The target is a HicA family toxin from a type II toxin-antitoxin system of Phreatobacter sp., possibly one domain of the full protein. The site spans several strands, a loop between them and part of a nearby helix. The binder is an antibody Fv with a heavy chain (HC) and a light chain (LC), each numbered sequentially. All structures and outcomes here are computed predictions about the interface, not measurements.

Target sequence: MGRAAKLMAAARSGSSLSFRDFEALLAACGFRLRATSGSHRLWKHEGSGVKLSVQSDGKDAKRYQIRQFLAIVDTHDLTLDER

Starting design: VH: QVQLPESGPRLVKPSETLSLTCSVSGESISRDGNDWTWIRQHPGKGLEWIGNIYYNGRTFYSPSLKTRLTISIDTSKNQFYLRLNSATAADTAVYYCARELDLDDGKYNEDSGLGVWGQGTTVTVSS VL: DIVMTQSPLSLPVTPGEPASISCRSSQSRSQLLLQIIVDWYLQKPGQSPQLLIYLTSNRASGVPDRFSGSGSGTYFTLKISRVEAEDVGVYYCMQDMQVPYTFGQGTKVEIK

Computed backbone of the complex, before any changes:
């Protein structure tokens, strides 16, 4: 159905996400890319003020960063934003 | 280029409202991604984050101050404001406004952190 | 709230010598084991604070290369490879990863 909803389900199931898909999921949850430095990419959720630093592991997102994202989603009751 | 002069009364009586203005010059306060911040520093002490307001009007406040605190923005005047109700002597401090650099300029590796600061204004709360 | 604790709070130095300041973040239930990144600020005597290091290790524009930042997790370090007289002032670490944003207590660097 919705691409963002499929990515969220994959993240929650413990499946690997490509780094590109993980950043698409961040964007769909209302995060915006704030800063980059080397391989580090800092995302900010403007609705909650929370930031998350992400860094790729080859083509894949790092598992612990996906878990940090899910914890933020649950703690702040974040929802998918179609925009 | 970007400057953030603070202004407002330097003496405030206890129980009155502390009101400050940060006047932004050199760019539009409503530019996408801009994040506008108030910081204070008590005499002889360190820096304390008070709160911020985003270009779109969203605010975040220090929990210790949020019941008395309002931060607002006026895009037509290119200004943002601090109002702190029920002032006490504990609110005596130097007040700074600051801006995080934004990503819309595209080329700055400095788009995190408070890259631009005002000169600070001392507010004394005293009878 | 994430508490930032700096050490030392006072750092007398001799010009030409190295200096090192540490900053440790507390963890809270709202962090959920979140990794922290820090920014560093210098407030020279009589001046507004100025950004020195952002994203833990990046020098802000115009900052000399004798300044370096490092760290990960909850422990961060600012180093000055050779202190100069103009480096005196109070150094602050800051986290702005999670509201409320918090500063360390400050480290006063002064010539002994």
């Amino acid at each position: 159905m919705g691409r963002a909803a499929k990515l969220m389900a994959a993240a929650r199931s413990g499946s690997s996400l490509s780094f590109r898909d993980f950043e698409a999921l961040l964007a769909a949850c209302g995060f915006r890319l704030r800063a980059t430095s080397g391989s580090h990419r800092l995302w900010k959720h403007e609705g909650s003020g929370v930031k998350l630093s992400v860094q790729s592991d080859g083509k894949d997102a790092k598992r612990y960063q996906i878990r940090q994202f899910l914890a933020i989603v649950d703690t702040h009751d974040l929802t998918l934003d179609e925009r | 280029q970007v400057q953030l002069p603070e202004s407002g009364p330097r003496l405030v009586k206890p129980s009155e409202t502390l009101s400050l203005t940060c006047s932004v010059s050199g760019e539009s306060i409503s530019r996408d991604g801009n994040d506008w911040t108030w910081i204070r520093q008590h005499p002889g002490k360190g820096l304390e984050w008070i709160g911020n307001i985003y270009y779109n009007g969203r605010t975040f406040y220090s929990p210790s101050l949020k019941t008395r605190l309002t931060i607002s923005i006026d895009t037509s005047k290119n200004q943002f404001y601090l109002r702190l109700n029920s002032a006490t002597a504990a609110d005596t401090a130097v007040y700074y406004c600051a801006r995080e650099l934004d990503l819309d300029d595209g080329k700055y590796n400095e788009d995190s952190g408070l890259g631009v600061w005002g000169q600070g204004t001392t507010v004394t709360v005293s009878s | 709230d994430i508490v930032m604790t700096q050490s030392p709070l006072s750092l007398p130095v001799t010009p030409g010598e190295p200096a090192s300041i540490s900053c440790r973040s507390s963890q809270s239930r709202s962090q959920l084991l979140l990794q922290i990144i820090v920014d560093w600020y210098l407030q020279k005597p009589g001046q507004s604070p100025q950004l020195l290091i952002y994203l833990t290790s990046n020098r802000a524009s115009g900052v000399p290369d004798r300044f370096s930042g490092s760290g990960s997790g909850t422990y961060f370090t600012l180093k000055i490879s050779r202190v100069e007289a103009e480096d005196v002032g109070v150094y602050y670490c800051m986290q702005d990863m999670q509201v409320p944003y918090t500063f360390g207590q400050g480290t006063k660097v002064e010539i002994k």

At the start, HC Asp32, Asp35 and Glu100 and LC Asp96 form salt bridges with the target's basic strand residues Arg32, Lys44 and Lys51. HC CDR2 covers the target loop from Glu46 to Gly49, and LC Met97 hydrogen-bonds backbone to backbone with target Lys51.

The first mutant changes HC phenylalanine 60 to leucine and LC valine 99 to proline, and is strongly favored by the calculation. In CDR2, HC Phe60 lies across target Gly47, Ser48 and Gly49, while leucine keeps only Ser48. In CDR3, LC Val99 just grazes the loop, while proline sits against target Gly49 and Val50. A compact, rigid ring may suit this glycine-rich surface, though the mutations cannot be credited separately. This becomes the working design.

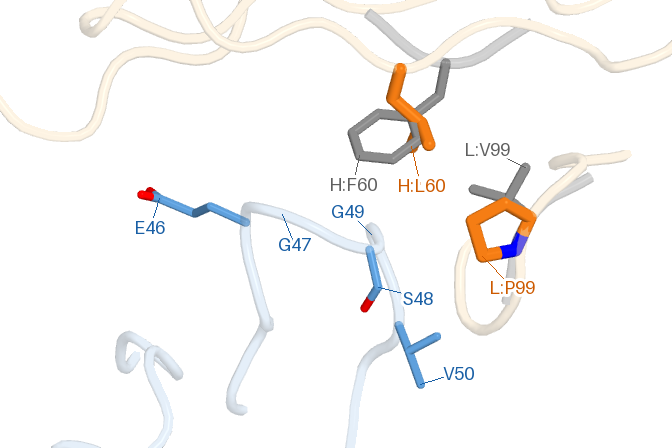
HC phenylalanine 60 to leucine and LC valine 99 to proline near target Glu46 to Val50, with old side chains gray, new ones orange and target residues blue. The close-ups each come from a single predicted structure, whose polar contacts are dashed; some don't hold up in repeat predictions, and the text doesn't count them.

Changing HC leucine 101 to phenylalanine and HC glutamate 110 to tyrosine, both in CDR3, raises predicted affinity. Leu101 only brushes target Arg34, but phenylalanine contacts Arg34, Ala35, Leu42 and Lys44. Glu110 has no stable partner, whereas tyrosine reaches target Ala35. HC Glu100 and Asp102 lose salt bridges to target Arg34, so covering the strand face with rings seems to outweigh those charge pairs. Both mutations carry forward.

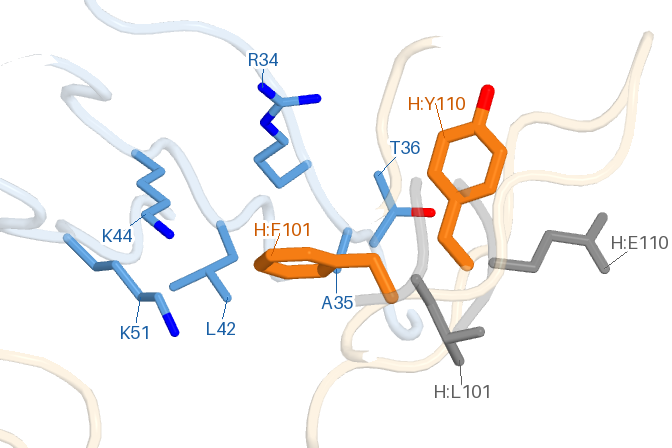
HC leucine 101 to phenylalanine and glutamate 110 to tyrosine, with target Arg34, Ala35, Thr36, Leu42 and Lys44.

With HC aspartate 104 to tyrosine, the mutant comes out behind in the prediction. Neither side chain at this CDR3 position holds a contact with the target, so direct interactions do not explain the result. HC Tyr110 loses target Ala35, which may reflect a disturbed loop. Asp104 stays.

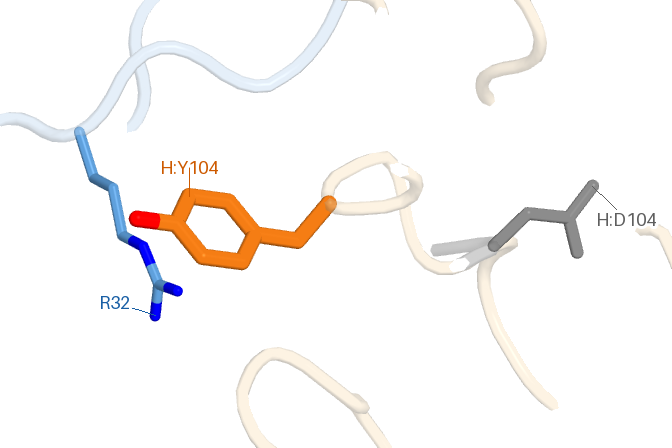
HC aspartate 104 to tyrosine near target Arg32, with the old binder overlaid on the new pose.

LC tyrosine 54 to tryptophan comes out ahead in the prediction. The tyrosine, a framework residue just before CDR2, scarcely reaches target Ser37, and the larger indole rests against it, probably filling spare room. Elsewhere, HC Asn52 gains a hydrogen bond to target Lys44, and HC Leu60 meets Gly49. Trp54 joins the working design.

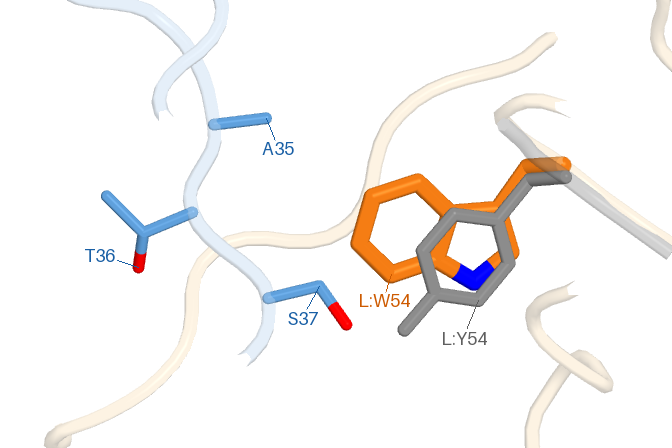
LC tyrosine 54 to tryptophan beside target Ala35, Thr36 and Ser37.

Next come HC tyrosine 110 to lysine and LC tyrosine 101 to valine, and predicted affinity falls sharply. In the working design, HC Tyr110 lies against target Arg34 and Ala35 and shares a backbone hydrogen bond with Thr36. LC Tyr101, in CDR3, touches target Gly49 and hydrogen-bonds to its backbone. Neither replacement keeps a lasting contact. Lysine may be repelled by Arg34, and valine is short and lacks a hydroxyl. Both tyrosines stay.

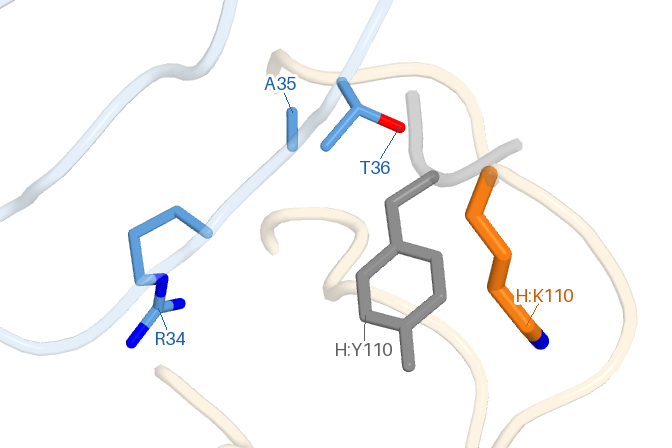
HC tyrosine 110 to lysine, with target Arg34, Ala35 and Thr36.

The pairing of HC phenylalanine 101 to leucine with HC tyrosine 110 to tryptophan is disfavored by the calculation. Leucine gives up target Ala35 and Leu42 and only skims Arg34. Tryptophan loses the tyrosine's contacts and hardly meets target Thr36, so a bigger ring does not guarantee more coverage. The working design is unchanged.

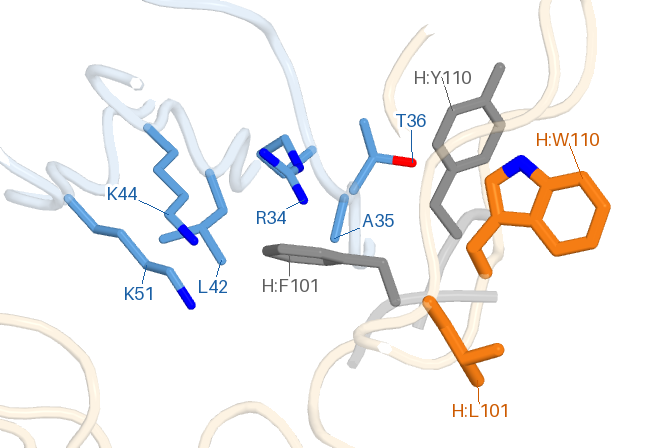
HC phenylalanine 101 to leucine and tyrosine 110 to tryptophan, with target Arg34, Ala35, Thr36 and Leu42.

LC aspartate 96 to asparagine leaves predicted affinity about level. This CDR3 residue keeps its backbone hydrogen bond to target Lys51, and a side-chain hydrogen bond replaces the salt bridge. The charge appears dispensable, perhaps because HC Glu100 also pairs with that lysine. Asp96 is retained.

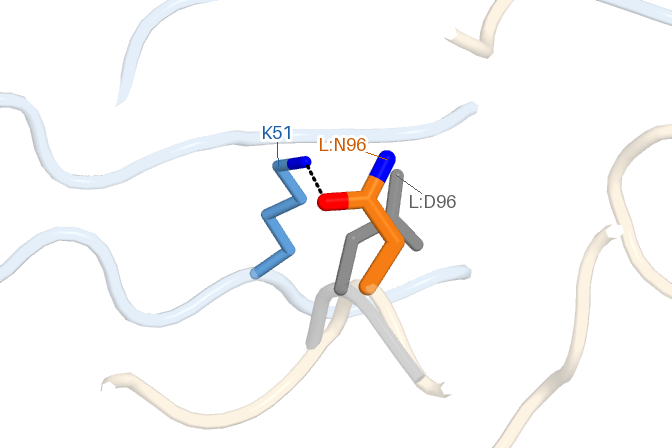
LC aspartate 96 to asparagine beside target Lys51.

Combining LC glutamine 35 to asparagine with LC aspartate 96 to asparagine also comes out about even in the prediction. Gln35, in CDR1, contacts target Leu52 and Ser53 and hydrogen-bonds to the Ser53 backbone. The shorter asparagine loses all this and merely grazes target Gln68, while Asn96 again holds Lys51. New contacts from LC Leu34 to target Gln68 and LC Ile37 to Lys51 may compensate. Neither mutation is kept.

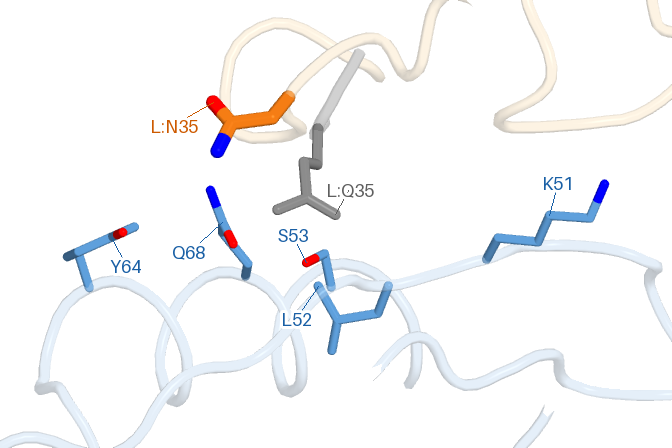
LC glutamine 35 to asparagine, with target Leu52, Ser53 and Gln68.

When LC proline 99 to leucine accompanies LC tyrosine 101 to aspartate, predicted affinity falls. Leucine only brushes target Ser48 and Gly49, much as valine does, instead of sitting against Gly49 and Val50. Aspartate loses the tyrosine's hold on Gly49, probably for lack of reach. The whole pose shifts, so the cost may extend beyond this loop. The pair is dropped.

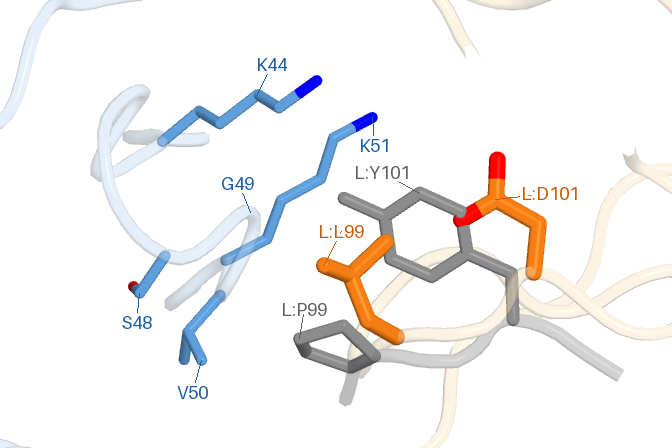
LC proline 99 to leucine and tyrosine 101 to aspartate, with target Ser48, Gly49, Val50 and Lys51.

HC tyrosine 54 to methionine is neither favored nor disfavored by the calculation. The CDR2 tyrosine hydrogen-bonds to target Lys44 and the Glu46 backbone, and also lies against Glu46. Methionine keeps only that last contact, suggesting that the hydrogen bonds add little net benefit. Tyr54 remains.

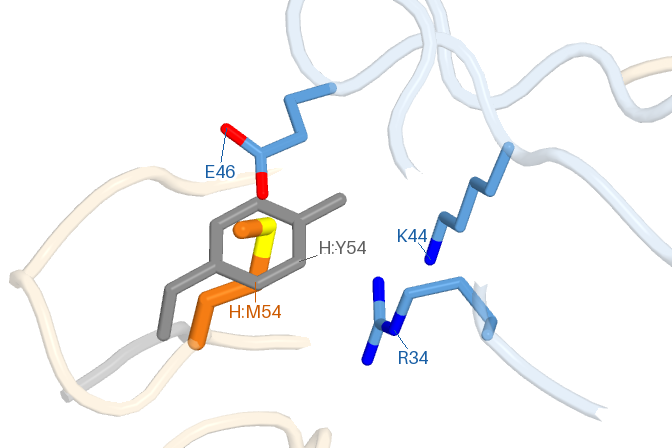
HC tyrosine 54 to methionine, with target Arg34, Lys44 and Glu46.

A mutant with HC phenylalanine 101 to leucine and HC asparagine 109 to tyrosine comes out far behind in the prediction. Leucine holds none of the ring's contacts with target Arg34, Ala35 and Leu42. At position 109, tyrosine touches target Thr36 as faintly as asparagine does. The uncovered strand face is the visible loss, though the added bulk may contribute. Neither mutation carries forward.

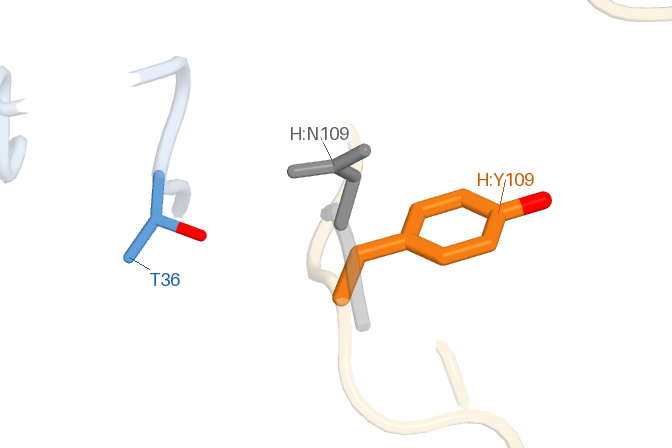
HC asparagine 109 to tyrosine near target Thr36.

HC tyrosine 54 to histidine together with HC phenylalanine 101 to isoleucine is strongly disfavored by the calculation. Histidine loses the hydrogen bonds and, unlike methionine, also the close contact with target Glu46. Isoleucine only skims target Arg34, so a branched aliphatic side chain again seems a poor stand-in for the flat ring. The working design stands.

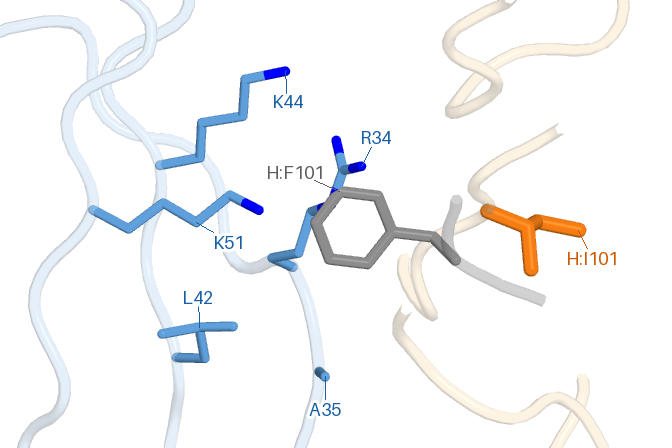
HC phenylalanine 101 to isoleucine, with target Arg34, Ala35, Leu42 and Lys44.

For LC asparagine 58 to glutamine, predicted affinity holds roughly steady. Both amides at this CDR2 position hydrogen-bond to target Ser37, and the longer one also leans against it. LC Leu55 gains target His40, but it and LC Met97 lose Leu42, a trade that may cancel out. Asn58 stays.

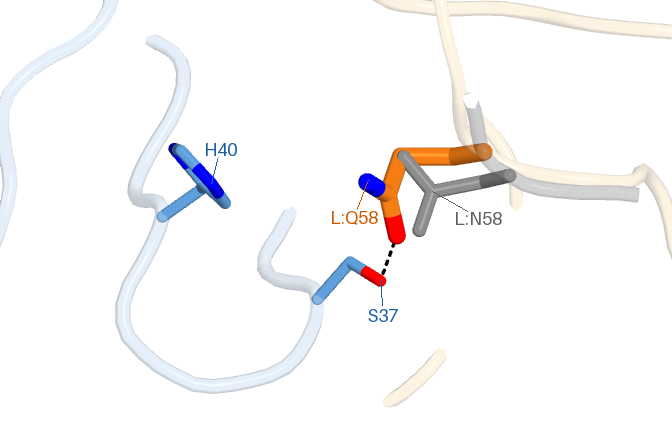
LC asparagine 58 to glutamine, with target Ser37 and His40.

Changing HC tyrosine 110 to phenylalanine and LC methionine 97 to leucine makes little difference in the prediction. Phenylalanine lies against target Ala35 and Thr36, without the Arg34 contact or the backbone hydrogen bond, so the hydroxyl looks optional. Leucine keeps the backbone hydrogen bond with target Lys51 but loses methionine's side-chain contacts with Leu42, Lys51 and Leu52. LC Asp96 and Tyr101 close in on Lys51, possibly offsetting this. Neither mutation is adopted.

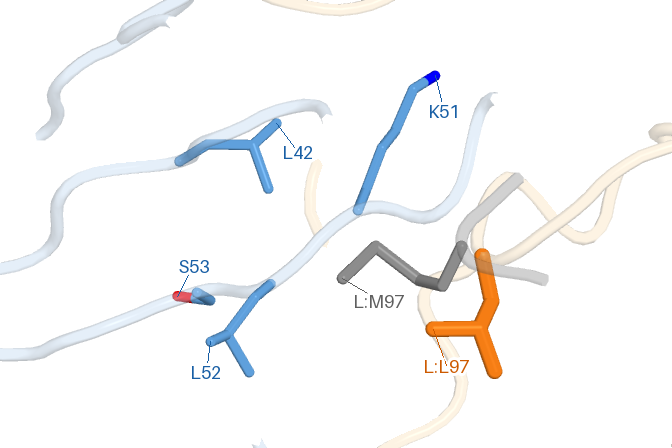
LC methionine 97 to leucine, with target Leu42, Lys51, Leu52 and Ser53.

With HC phenylalanine 101 to glutamine and LC aspartate 96 to tryptophan, predicted affinity falls steeply. Polar glutamine finds no stable partner on the strand face. Tryptophan keeps the backbone hydrogen bond to target Lys51 and trades the salt bridge for nonpolar contact. Since asparagine shows that this charge can go, the missing phenylalanine is the likelier cause, although tryptophan's bulk is not tested alone. The mutant is set aside.

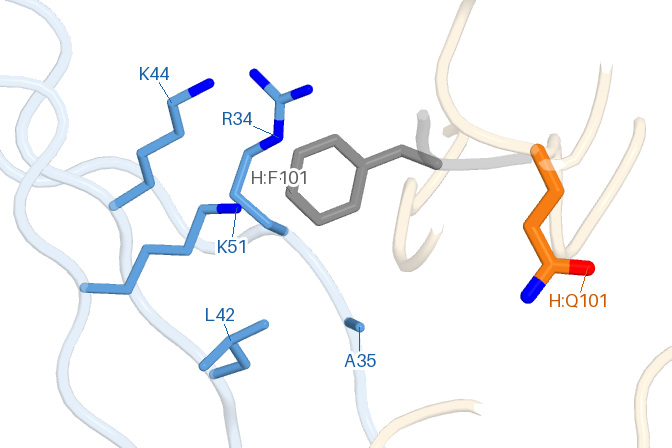
HC phenylalanine 101 to glutamine, with target Arg34, Ala35, Leu42 and Lys44.

The best design overall is the working design, which carries HC Leu60, Phe101 and Tyr110 with LC Trp54 and Pro99. It comes out far ahead of the start in the prediction, and its interface is modelled with confidence.

Final design: VH: QVQLPESGPRLVKPSETLSLTCSVSGESISRDGNDWTWIRQHPGKGLEWIGNIYYNGRTLYSPSLKTRLTISIDTSKNQFYLRLNSATAADTAVYYCAREFDLDDGKYNYDSGLGVWGQGTTVTVSS VL: DIVMTQSPLSLPVTPGEPASISCRSSQSRSQLLLQIIVDWYLQKPGQSPQLLIWLTSNRASGVPDRFSGSGSGTYFTLKISRVEAEDVGVYYCMQDMQPPYTFGQGTKVEIK

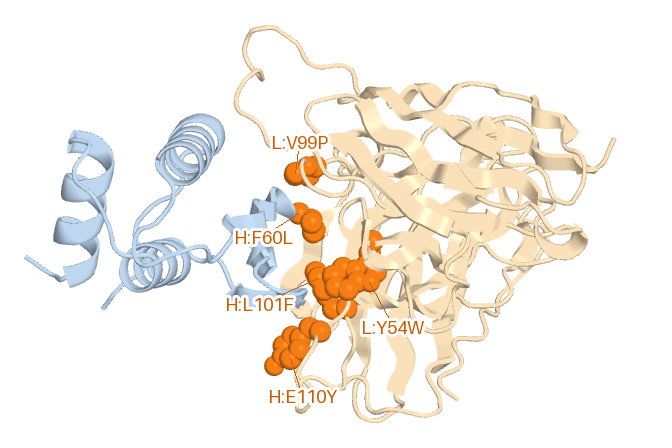
The whole final complex, with the target pale blue, the binder pale orange and side chains that differ from the start as orange spheres.

Against this target, the predictions favor aromatic coverage of the strands: phenylalanine at HC 101 over target Arg34, Ala35 and Leu42, tyrosine or phenylalanine at HC 110 beside Ala35, and tryptophan at LC 54 against Ser37. Every mutant lacking HC Phe101 after its introduction comes out behind, though each carries another mutation too. At the target loop from Ser48 to Val50, they favor leucine at HC 60 paired with proline at LC 99, and a tyrosine at LC 101 that reaches the Gly49 backbone.

Acidic HC Asp32, Asp35 and Glu100 meet the target's arginines and lysines, though their individual worth is untested, and LC 96 and 97 hold Lys51 through backbone hydrogen bonds. The calculation tolerates asparagine at LC 35 and 96, glutamine at LC 58, leucine at LC 97 and methionine at HC 54. It argues against aliphatic or polar replacements at HC 101, lysine or tryptophan at HC 110, short side chains at LC 101, and added rings that gain no contact, as at HC 104 and 109.